Interviewer: How does a small helical protein grip a surface that mixes positive charges, aromatic rings and exposed backbone? That is the problem posed by AaceriADR201Wp from Eremothecium.

The target sequence is: MASTPNMQDHRGEPAAETGRAAAESGRLATITVRVVKSFPYRNVKSFVLHGYDLERKTAKDLLADAVAHVQQSSAFRAFRTVDYDALKIYTHAHGTKTVNLVINLDHDEWLLDVGDGTRSLAEWGVRDETELSMFNLAAYREYAAHPEDRWL

Our 77-residue starting minibinder is: QLEYDEGYQSALFQLAMAEKGKIDLPDDDIDQIIYEAYENPAMYKEYLKNLKKFKKKRPKLYKKFMRVEKKWLKENQ

This is the structural model for those sequences.
Amino acid sequence: MASTPNMQDHRGEPAAETGRAAAESGRLATITVRVVKSFPYRNVKSFVLHGYDLERKTAKDLLADAVAHVQQSSAFRAFRTVDYDALKIYTHAHGTKTVNLVINLDHDEWLLDVGDGTRSLAEWGVRDETELSMFNLAAYREYAAHPEDRWL
Amino acid sequence: QLEYDEGYQSALFQLAMAEKGKIDLPDDDIDQIIYEAYENPAMYKEYLKNLKKFKKKRPKLYKKFMRVEKKWLKENQ
């Protein structure tokens, strides 16, 4: 430990190639995906992605990975009836919780282009501990036009 | 903040709104509420409290929960 004081980072170990790989691993993030089945019914359930490479993964990749999780996890079996085609940042670490507990209705720029296979999640502004919502875009737009709970 | 809190809190909200008659819960949402209840003993207690209220005030909803739970238990034995 003290033998590498100039490298008080994660790895002061001698193998330069190994040290490079370890530094790249240090960029892996933990992010939360909030799966929104229904906006008026506030039907939301979250899962966490660990070790997610925000420099390499795109919005298209994240959508595919999140849909796969919903299809595979028994905890989400009731969530499989929705066509998830949109991602929007909900909040960042230490961010003020938005007024809407289902989706962030501010920051239109936080809606990701899920068809974009080139722009990284980091370029979209996704960071460690960012929470994103996954939902049906048409349902979101209908809800955003009339955002009160109007079911009854 | 915590991902499992979202599912638990969502289920509690839906039970409260259904008890007040403010939302109508489809079968698959009821199935999800039952899943959450069986995953968390505190949620299960709240689930039972709400079922007692439904039995008195919302008998049609109560029967719907009983039917879906019977199916859920059969599928998850």

Designer: Every structure and outcome here is computed, with no laboratory measurement. Each step alters the running best, initially the starting design. Changed residues always belong to the binder.

Interviewer: Does Glu6Tyr/Ile23Ala/Pro26Leu improve predicted binding?

Designer: No, it makes it worse. Glu6 forms a salt bridge with target Arg34, which tyrosine cannot keep, while Ile23 and Pro26 rest against target Tyr41. The variant has no reliable placement, so its contacts are unknown.

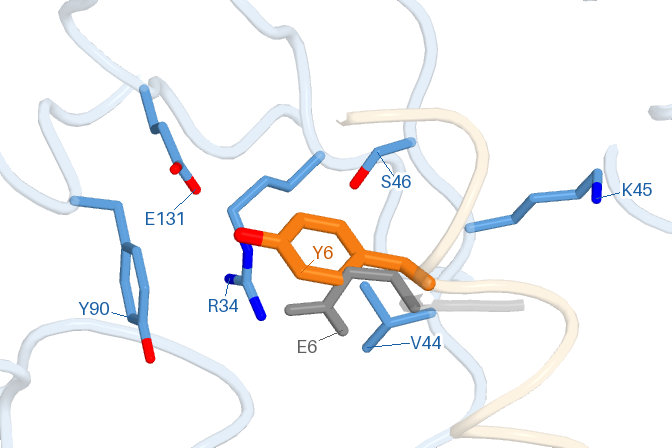
Glu6Tyr overlaid on the earlier pose near target Arg34, with the old side chain gray, the new orange and target residues blue. Throughout, dashed lines are the polar contacts of just the one model drawn; the text counts only contacts that most of the models share.

Interviewer: True or false: Gln1Arg/Phe13Lys would outperform the running best.

Designer: False, it is predicted to underperform, and its pose is uncertain. Gln1 has no lasting contact, but Phe13 lies against target Arg42. Replacing that ring with a positive charge may bring repulsion.

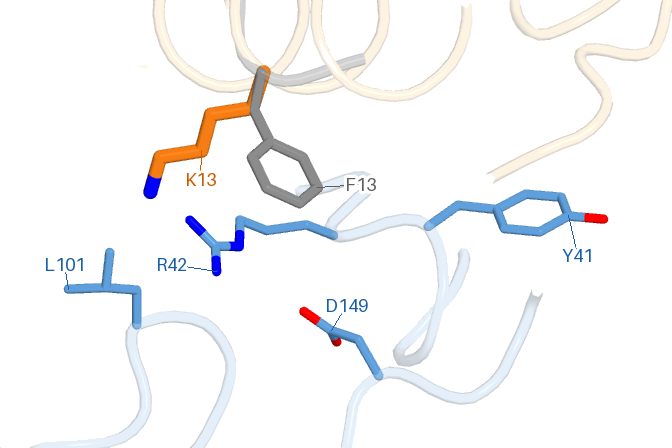
Phe13Lys overlaid on the earlier pose near target Tyr41 and Arg42.

Interviewer: Would Phe13His/Ile23Phe/Glu36Gln bind weaker or stronger?

Designer: Weaker, most likely, with no dependable pose predicted. The changes alter the side chains touching target Arg42 and Tyr41, and remove the charge pairing with target Lys45. Any of these could matter.

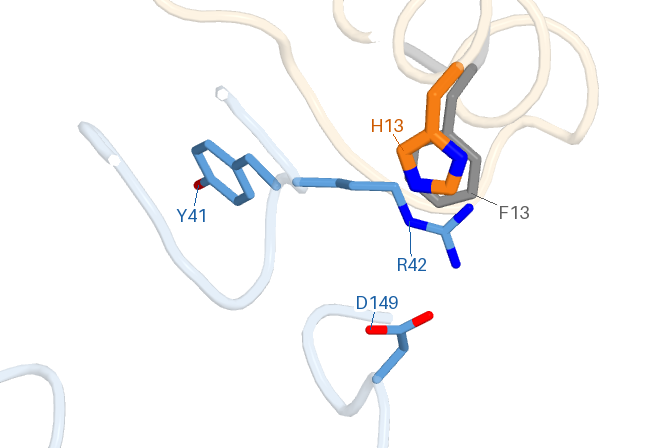
Phe13His overlaid on the earlier pose near target Tyr41 and Arg42.

Interviewer: What is the impact of Glu6Ser/Ile23Lys/Trp72Tyr?

Designer: Predicted binding strength increases greatly, making this the running best. Ser6 gives up the bridge to target Arg34 and just brushes Val44. Lys23 still rests on target Tyr41, and position 72 loses its faint contact with target Arg77.

The pose shifts: binder Asp28 now meets target Thr81, and binder Gln32 hydrogen-bonds to target Lys37 and Asn43, while binder Asp29 releases Asn43. That reseating may explain the gain, though no single change can be credited.

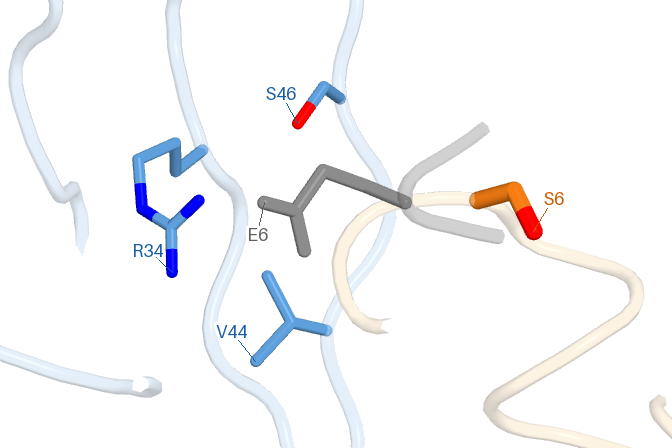
Glu6Ser beside target Arg34, Val44 and Ser46.

Interviewer: Does Asp28Tyr/Asp29Glu/Asp31Gln improve predicted binding?

Designer: No, it makes it much worse, and no clear pose emerges. On the binder's second helix, Asp28 and Asp29 pair with target Lys37, and Asp31 with target Arg77. Removing two negative charges and lengthening the third side chain probably disrupts this network.

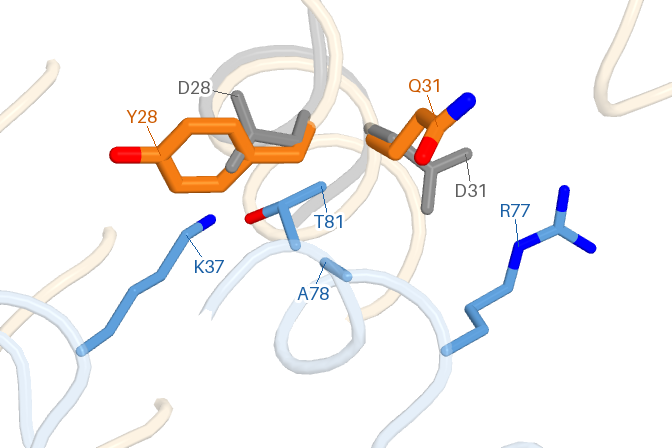
Asp28Tyr and Asp31Gln overlaid on the earlier pose near target Lys37, Arg77 and Thr81.

Interviewer: True or false: Lys22Val/Asp29Tyr would outperform the running best.

Designer: False, it is predicted to fall far short. Val22 leans on target Trp151 and Leu152, where lysine only grazed Tyr41 and Trp151. Tyr29 touches target Lys37, Ser38, Tyr41 and Asn43, but forfeits the salt bridge. Binder Ser10, Phe13 and Gln14 also lose contacts, so local gains seem to cost the first helix its fit.

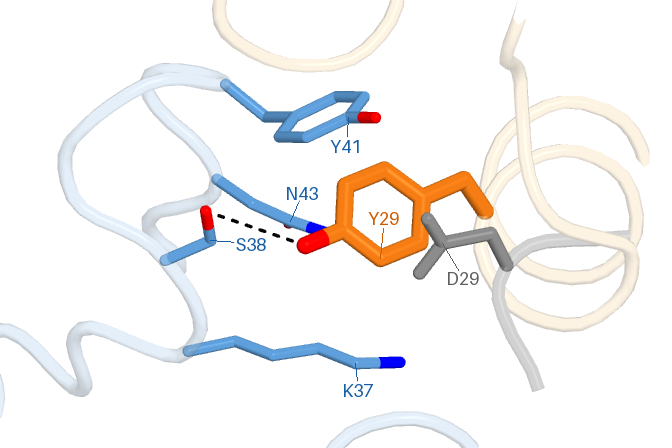
Asp29Tyr among target Lys37, Ser38, Tyr41 and Asn43.

Interviewer: Would Tyr4Phe/Asp5Glu/Phe13Tyr bind weaker or stronger?

Designer: Much weaker, most likely, with the predicted placement unresolved. Tyr4 has no stable partner, Asp5 skims target Lys45 and Ser46, and Phe13 now sits against target Tyr41 and Trp151. These contacts don't explain why such conservative changes cost so much.

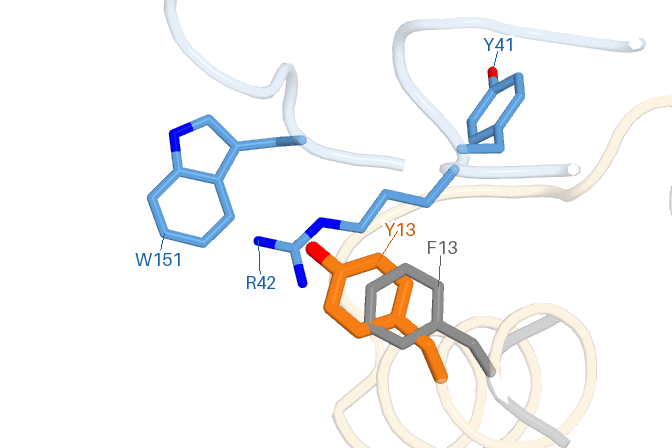
Phe13Tyr beside target Tyr41, Arg42 and Trp151.

Interviewer: What is the impact of Gln1Leu/Gln32Glu?

Designer: Predicted binding strength drops sharply, leaving no trustworthy pose. Gln1 holds nothing steadily, whereas Gln32 hydrogen-bonds to target Lys37 and Asn43 and lies against Ala78 and Phe79. Glutamate loses the amide's hydrogen-bond donor and may place a charge somewhere too sheltered.

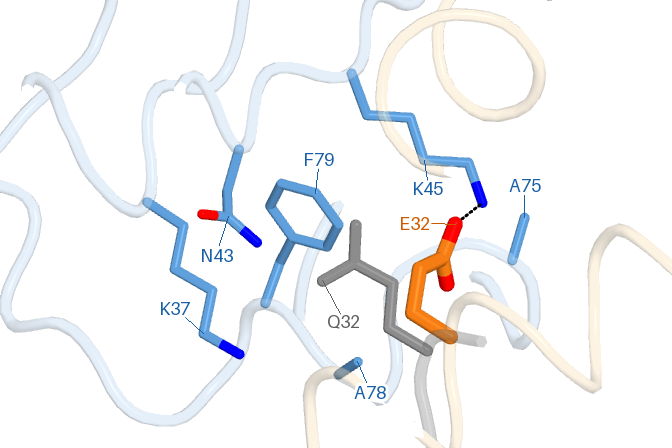
Gln32Glu among target Lys37, Asn43, Ala78 and Phe79.

Interviewer: Does Lys23Tyr/Asp29Thr improve predicted binding?

Designer: No, it makes it far worse, and the arrangement is uncertain. Lys23 rests on target Tyr41, and Asp29 pairs with target Lys37. Threonine cannot form that salt bridge, a plausible cause.

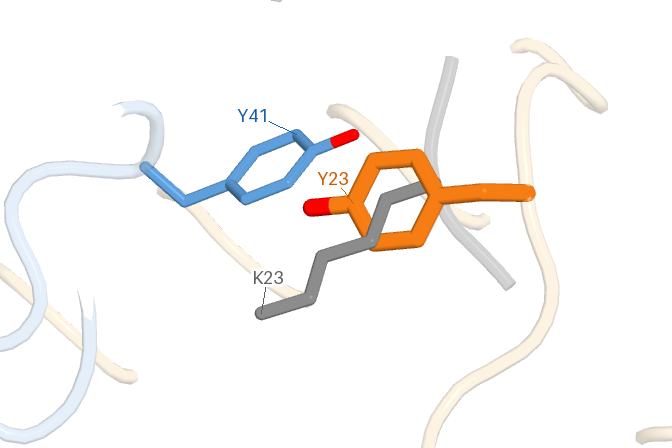
Lys23Tyr overlaid on the earlier pose beside target Tyr41.

Interviewer: True or false: Ser10Leu/Asp28Ala would outperform the running best.

Designer: False, it is predicted to do far worse, without a reliable pose. Ser10 hydrogen-bonds to the backbone of target Arg42 and Val44, while Asp28 engages target Lys37 and Thr81. Neither nonpolar side chain can supply such bonds.

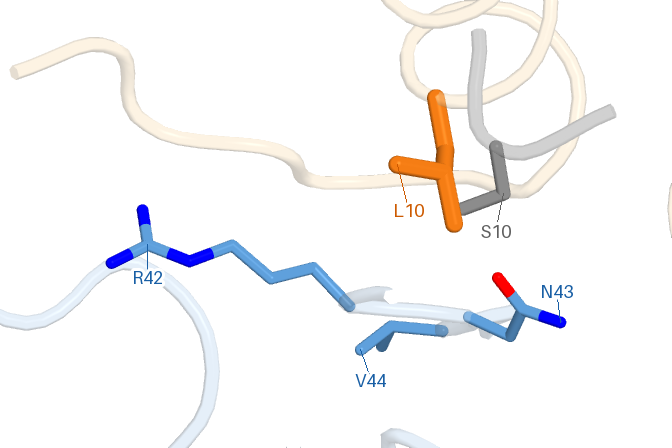
Ser10Leu beside target Arg42, Asn43 and Val44.

Interviewer: Would Lys22Asn/Lys23Glu bind weaker or stronger?

Designer: Much weaker, the prediction says. Asn22 settles against target Trp151, which lysine only grazed, but Glu23 leaves target Tyr41. Binder Asp29 regains target Asn43, while binder Asp28 stops nestling against target Thr81 and binder Gln32 loses its bond to target Lys37. The loop changes seem to partly undo the earlier reseating.

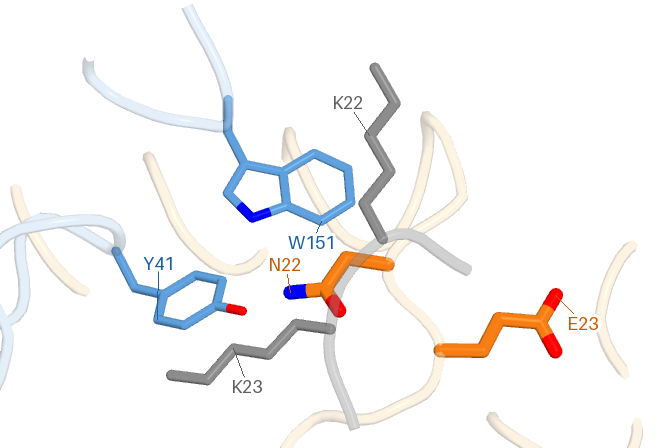
Lys22Asn and Lys23Glu near target Tyr41 and Trp151.

Interviewer: What is the impact of Lys23Ile/Glu39Lys/Asn50Tyr?

Designer: Predicted binding strength decreases steeply, and the pose is doubtful. Position 23, against target Tyr41, reverts to its starting residue, and neither other position has a lasting contact. Lys39 might add repulsion from this positive site, but the contacts don't settle it.

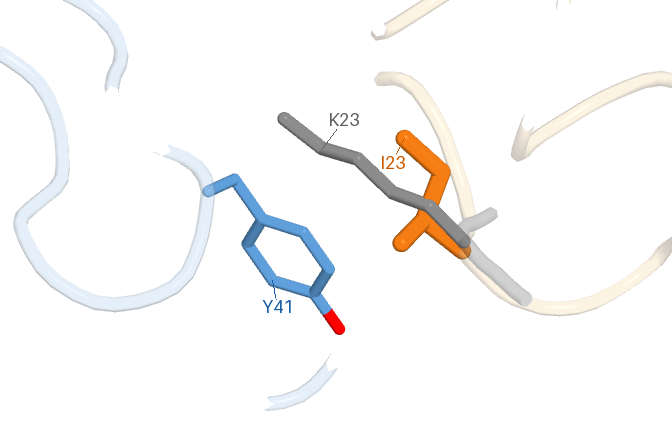
Lys23Ile overlaid on the earlier pose beside target Tyr41.

Interviewer: Does Met17Phe/Lys22Arg/Asn50Phe improve predicted binding?

Designer: Yes, and it becomes the running best. Met17, in the first helix, touches only target Trp151, whereas Phe17 also reaches Tyr41 and Arg150. Arg22 rests fully on Tyr41, replacing binder Phe13 and Lys23 there, and binder Lys20 gains target Trp151. Phe50 has no steady partner. Flat aromatic and guanidinium groups plausibly suit this ring-rich patch.

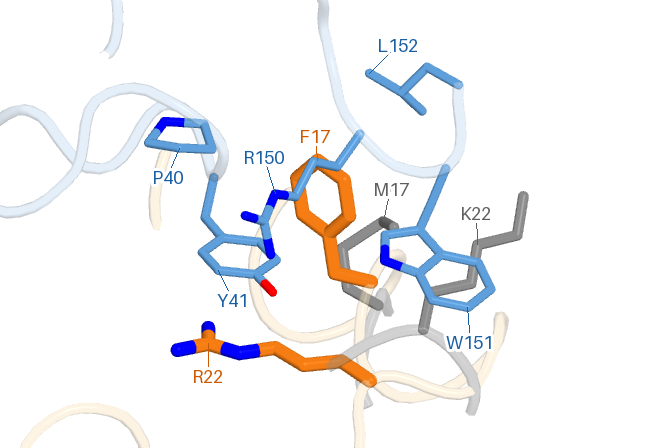
Met17Phe and Lys22Arg near target Tyr41, Arg150 and Trp151.

Interviewer: True or false: Phe13Tyr/Pro26Ala would outperform the running best.

Designer: True, it is predicted to, and both changes are kept. Position 13, now against target Arg42, adds Leu152 as tyrosine. Binder Ala16 and Lys20 also reach Leu152, and binder Asp24 hydrogen-bonds to target Tyr41, although binder Phe17 loses target Trp151 and binder Gln32 its bond to target Lys37.

Neither residue at 26 makes steady contact, but removing proline may relax the loop. Phe13Tyr also appeared in a losing step, so its accompanying changes or surroundings evidently matter.

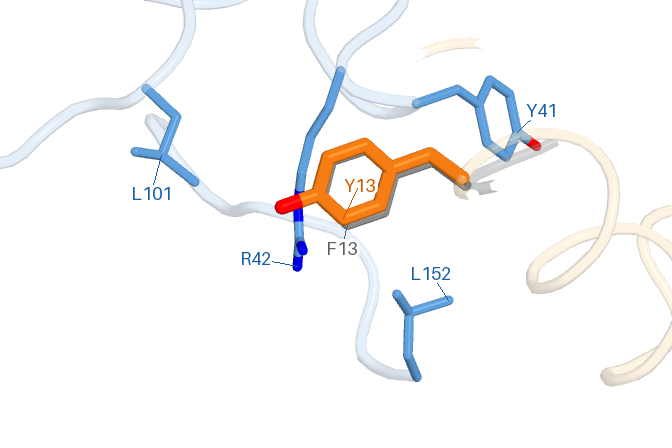
Phe13Tyr beside target Arg42 and Leu152.

Interviewer: Would Ser6Ile/Asp29Gln bind weaker or stronger?

Designer: Far weaker, most likely, with no firm pose predicted. Ser6 by now lies against target Lys45 and hydrogen-bonds to the backbone of Ser46. Isoleucine lacks the hydroxyl, and glutamine lacks Asp29's charge for target Lys37.

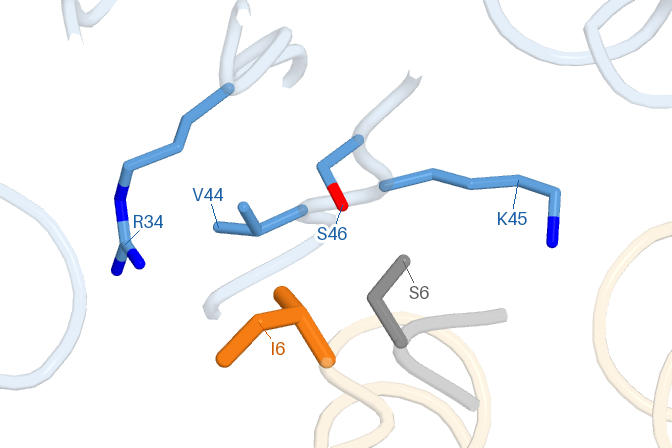
Ser6Ile beside target Lys45 and Ser46.

Interviewer: What is the impact of Ser10Asp/Phe17Thr/Asp28Glu?

Designer: Predicted binding strength falls heavily, and the placement is unclear. Aspartate cannot donate a hydrogen bond as Ser10 can at target Asn43 and Val44. Threonine is probably too small to span target Tyr41, Arg150 and Leu152 like Phe17, and glutamate may overreach Asp28's fit with target Lys37 and Thr81.

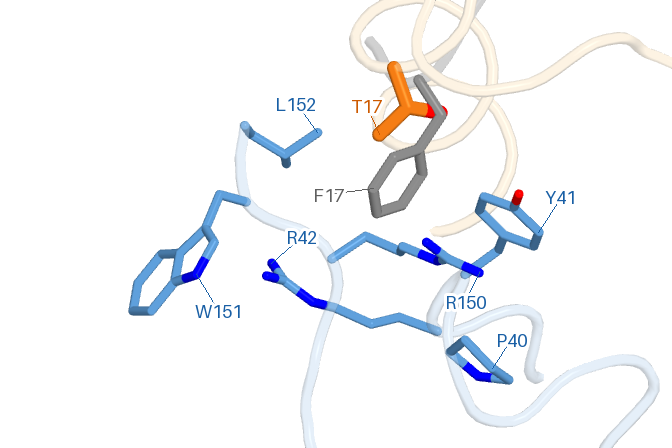
Phe17Thr overlaid on the earlier pose near target Tyr41, Arg150 and Leu152.

Interviewer: Which design comes out best?

Designer: The one carrying Glu6Ser/Phe13Tyr/Met17Phe/Lys22Arg/Ile23Lys/Pro26Ala/Asn50Phe/Trp72Tyr. It is predicted to bind far better than the start, with a confidently modelled interface.

Its sequence is: QLEYDSGYQSALYQLAFAEKGRKDLADDDIDQIIYEAYENPAMYKEYLKFLKKFKKKRPKLYKKFMRVEKKYLKENQ

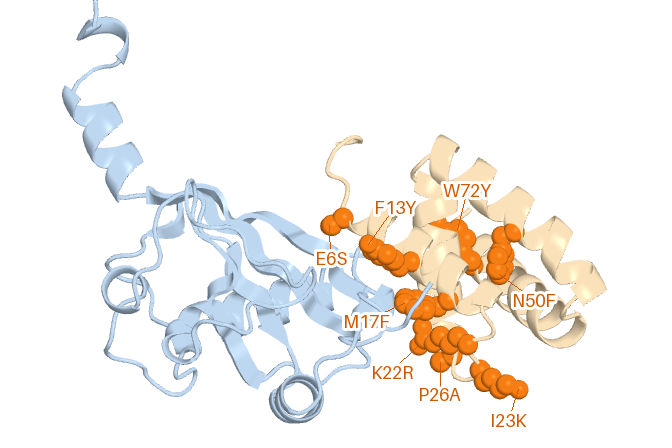
The final complex, target pale blue and binder pale orange, with side chains that differ from the start as orange spheres.

Interviewer: So what does this target want from a binder?

Designer: On the first helix, the predictions favor small hydroxyl side chains at 6 and 10, bonding to the target's strand at Asn43, Val44 and Ser46, with Gln14 meeting the backbone of target Tyr41. They favor aromatics at 13 and 17 against target Tyr41, Arg42, Arg150 and Leu152, with loop residues Arg22 and Asp24 also holding Tyr41.

On the second helix, they favor acids: Asp28 and Asp29 for target Lys37, Asp31 for target Arg77, and Glu36 for target Lys45. Neutral Gln32 fits between target Asn43, Ala78 and Phe79.

They disfavor neutralizing or lengthening those aspartates, putting greasy side chains at 6 or 10, and charging 13 or 32. Since changes always came in groups, each single-position preference remains an inference.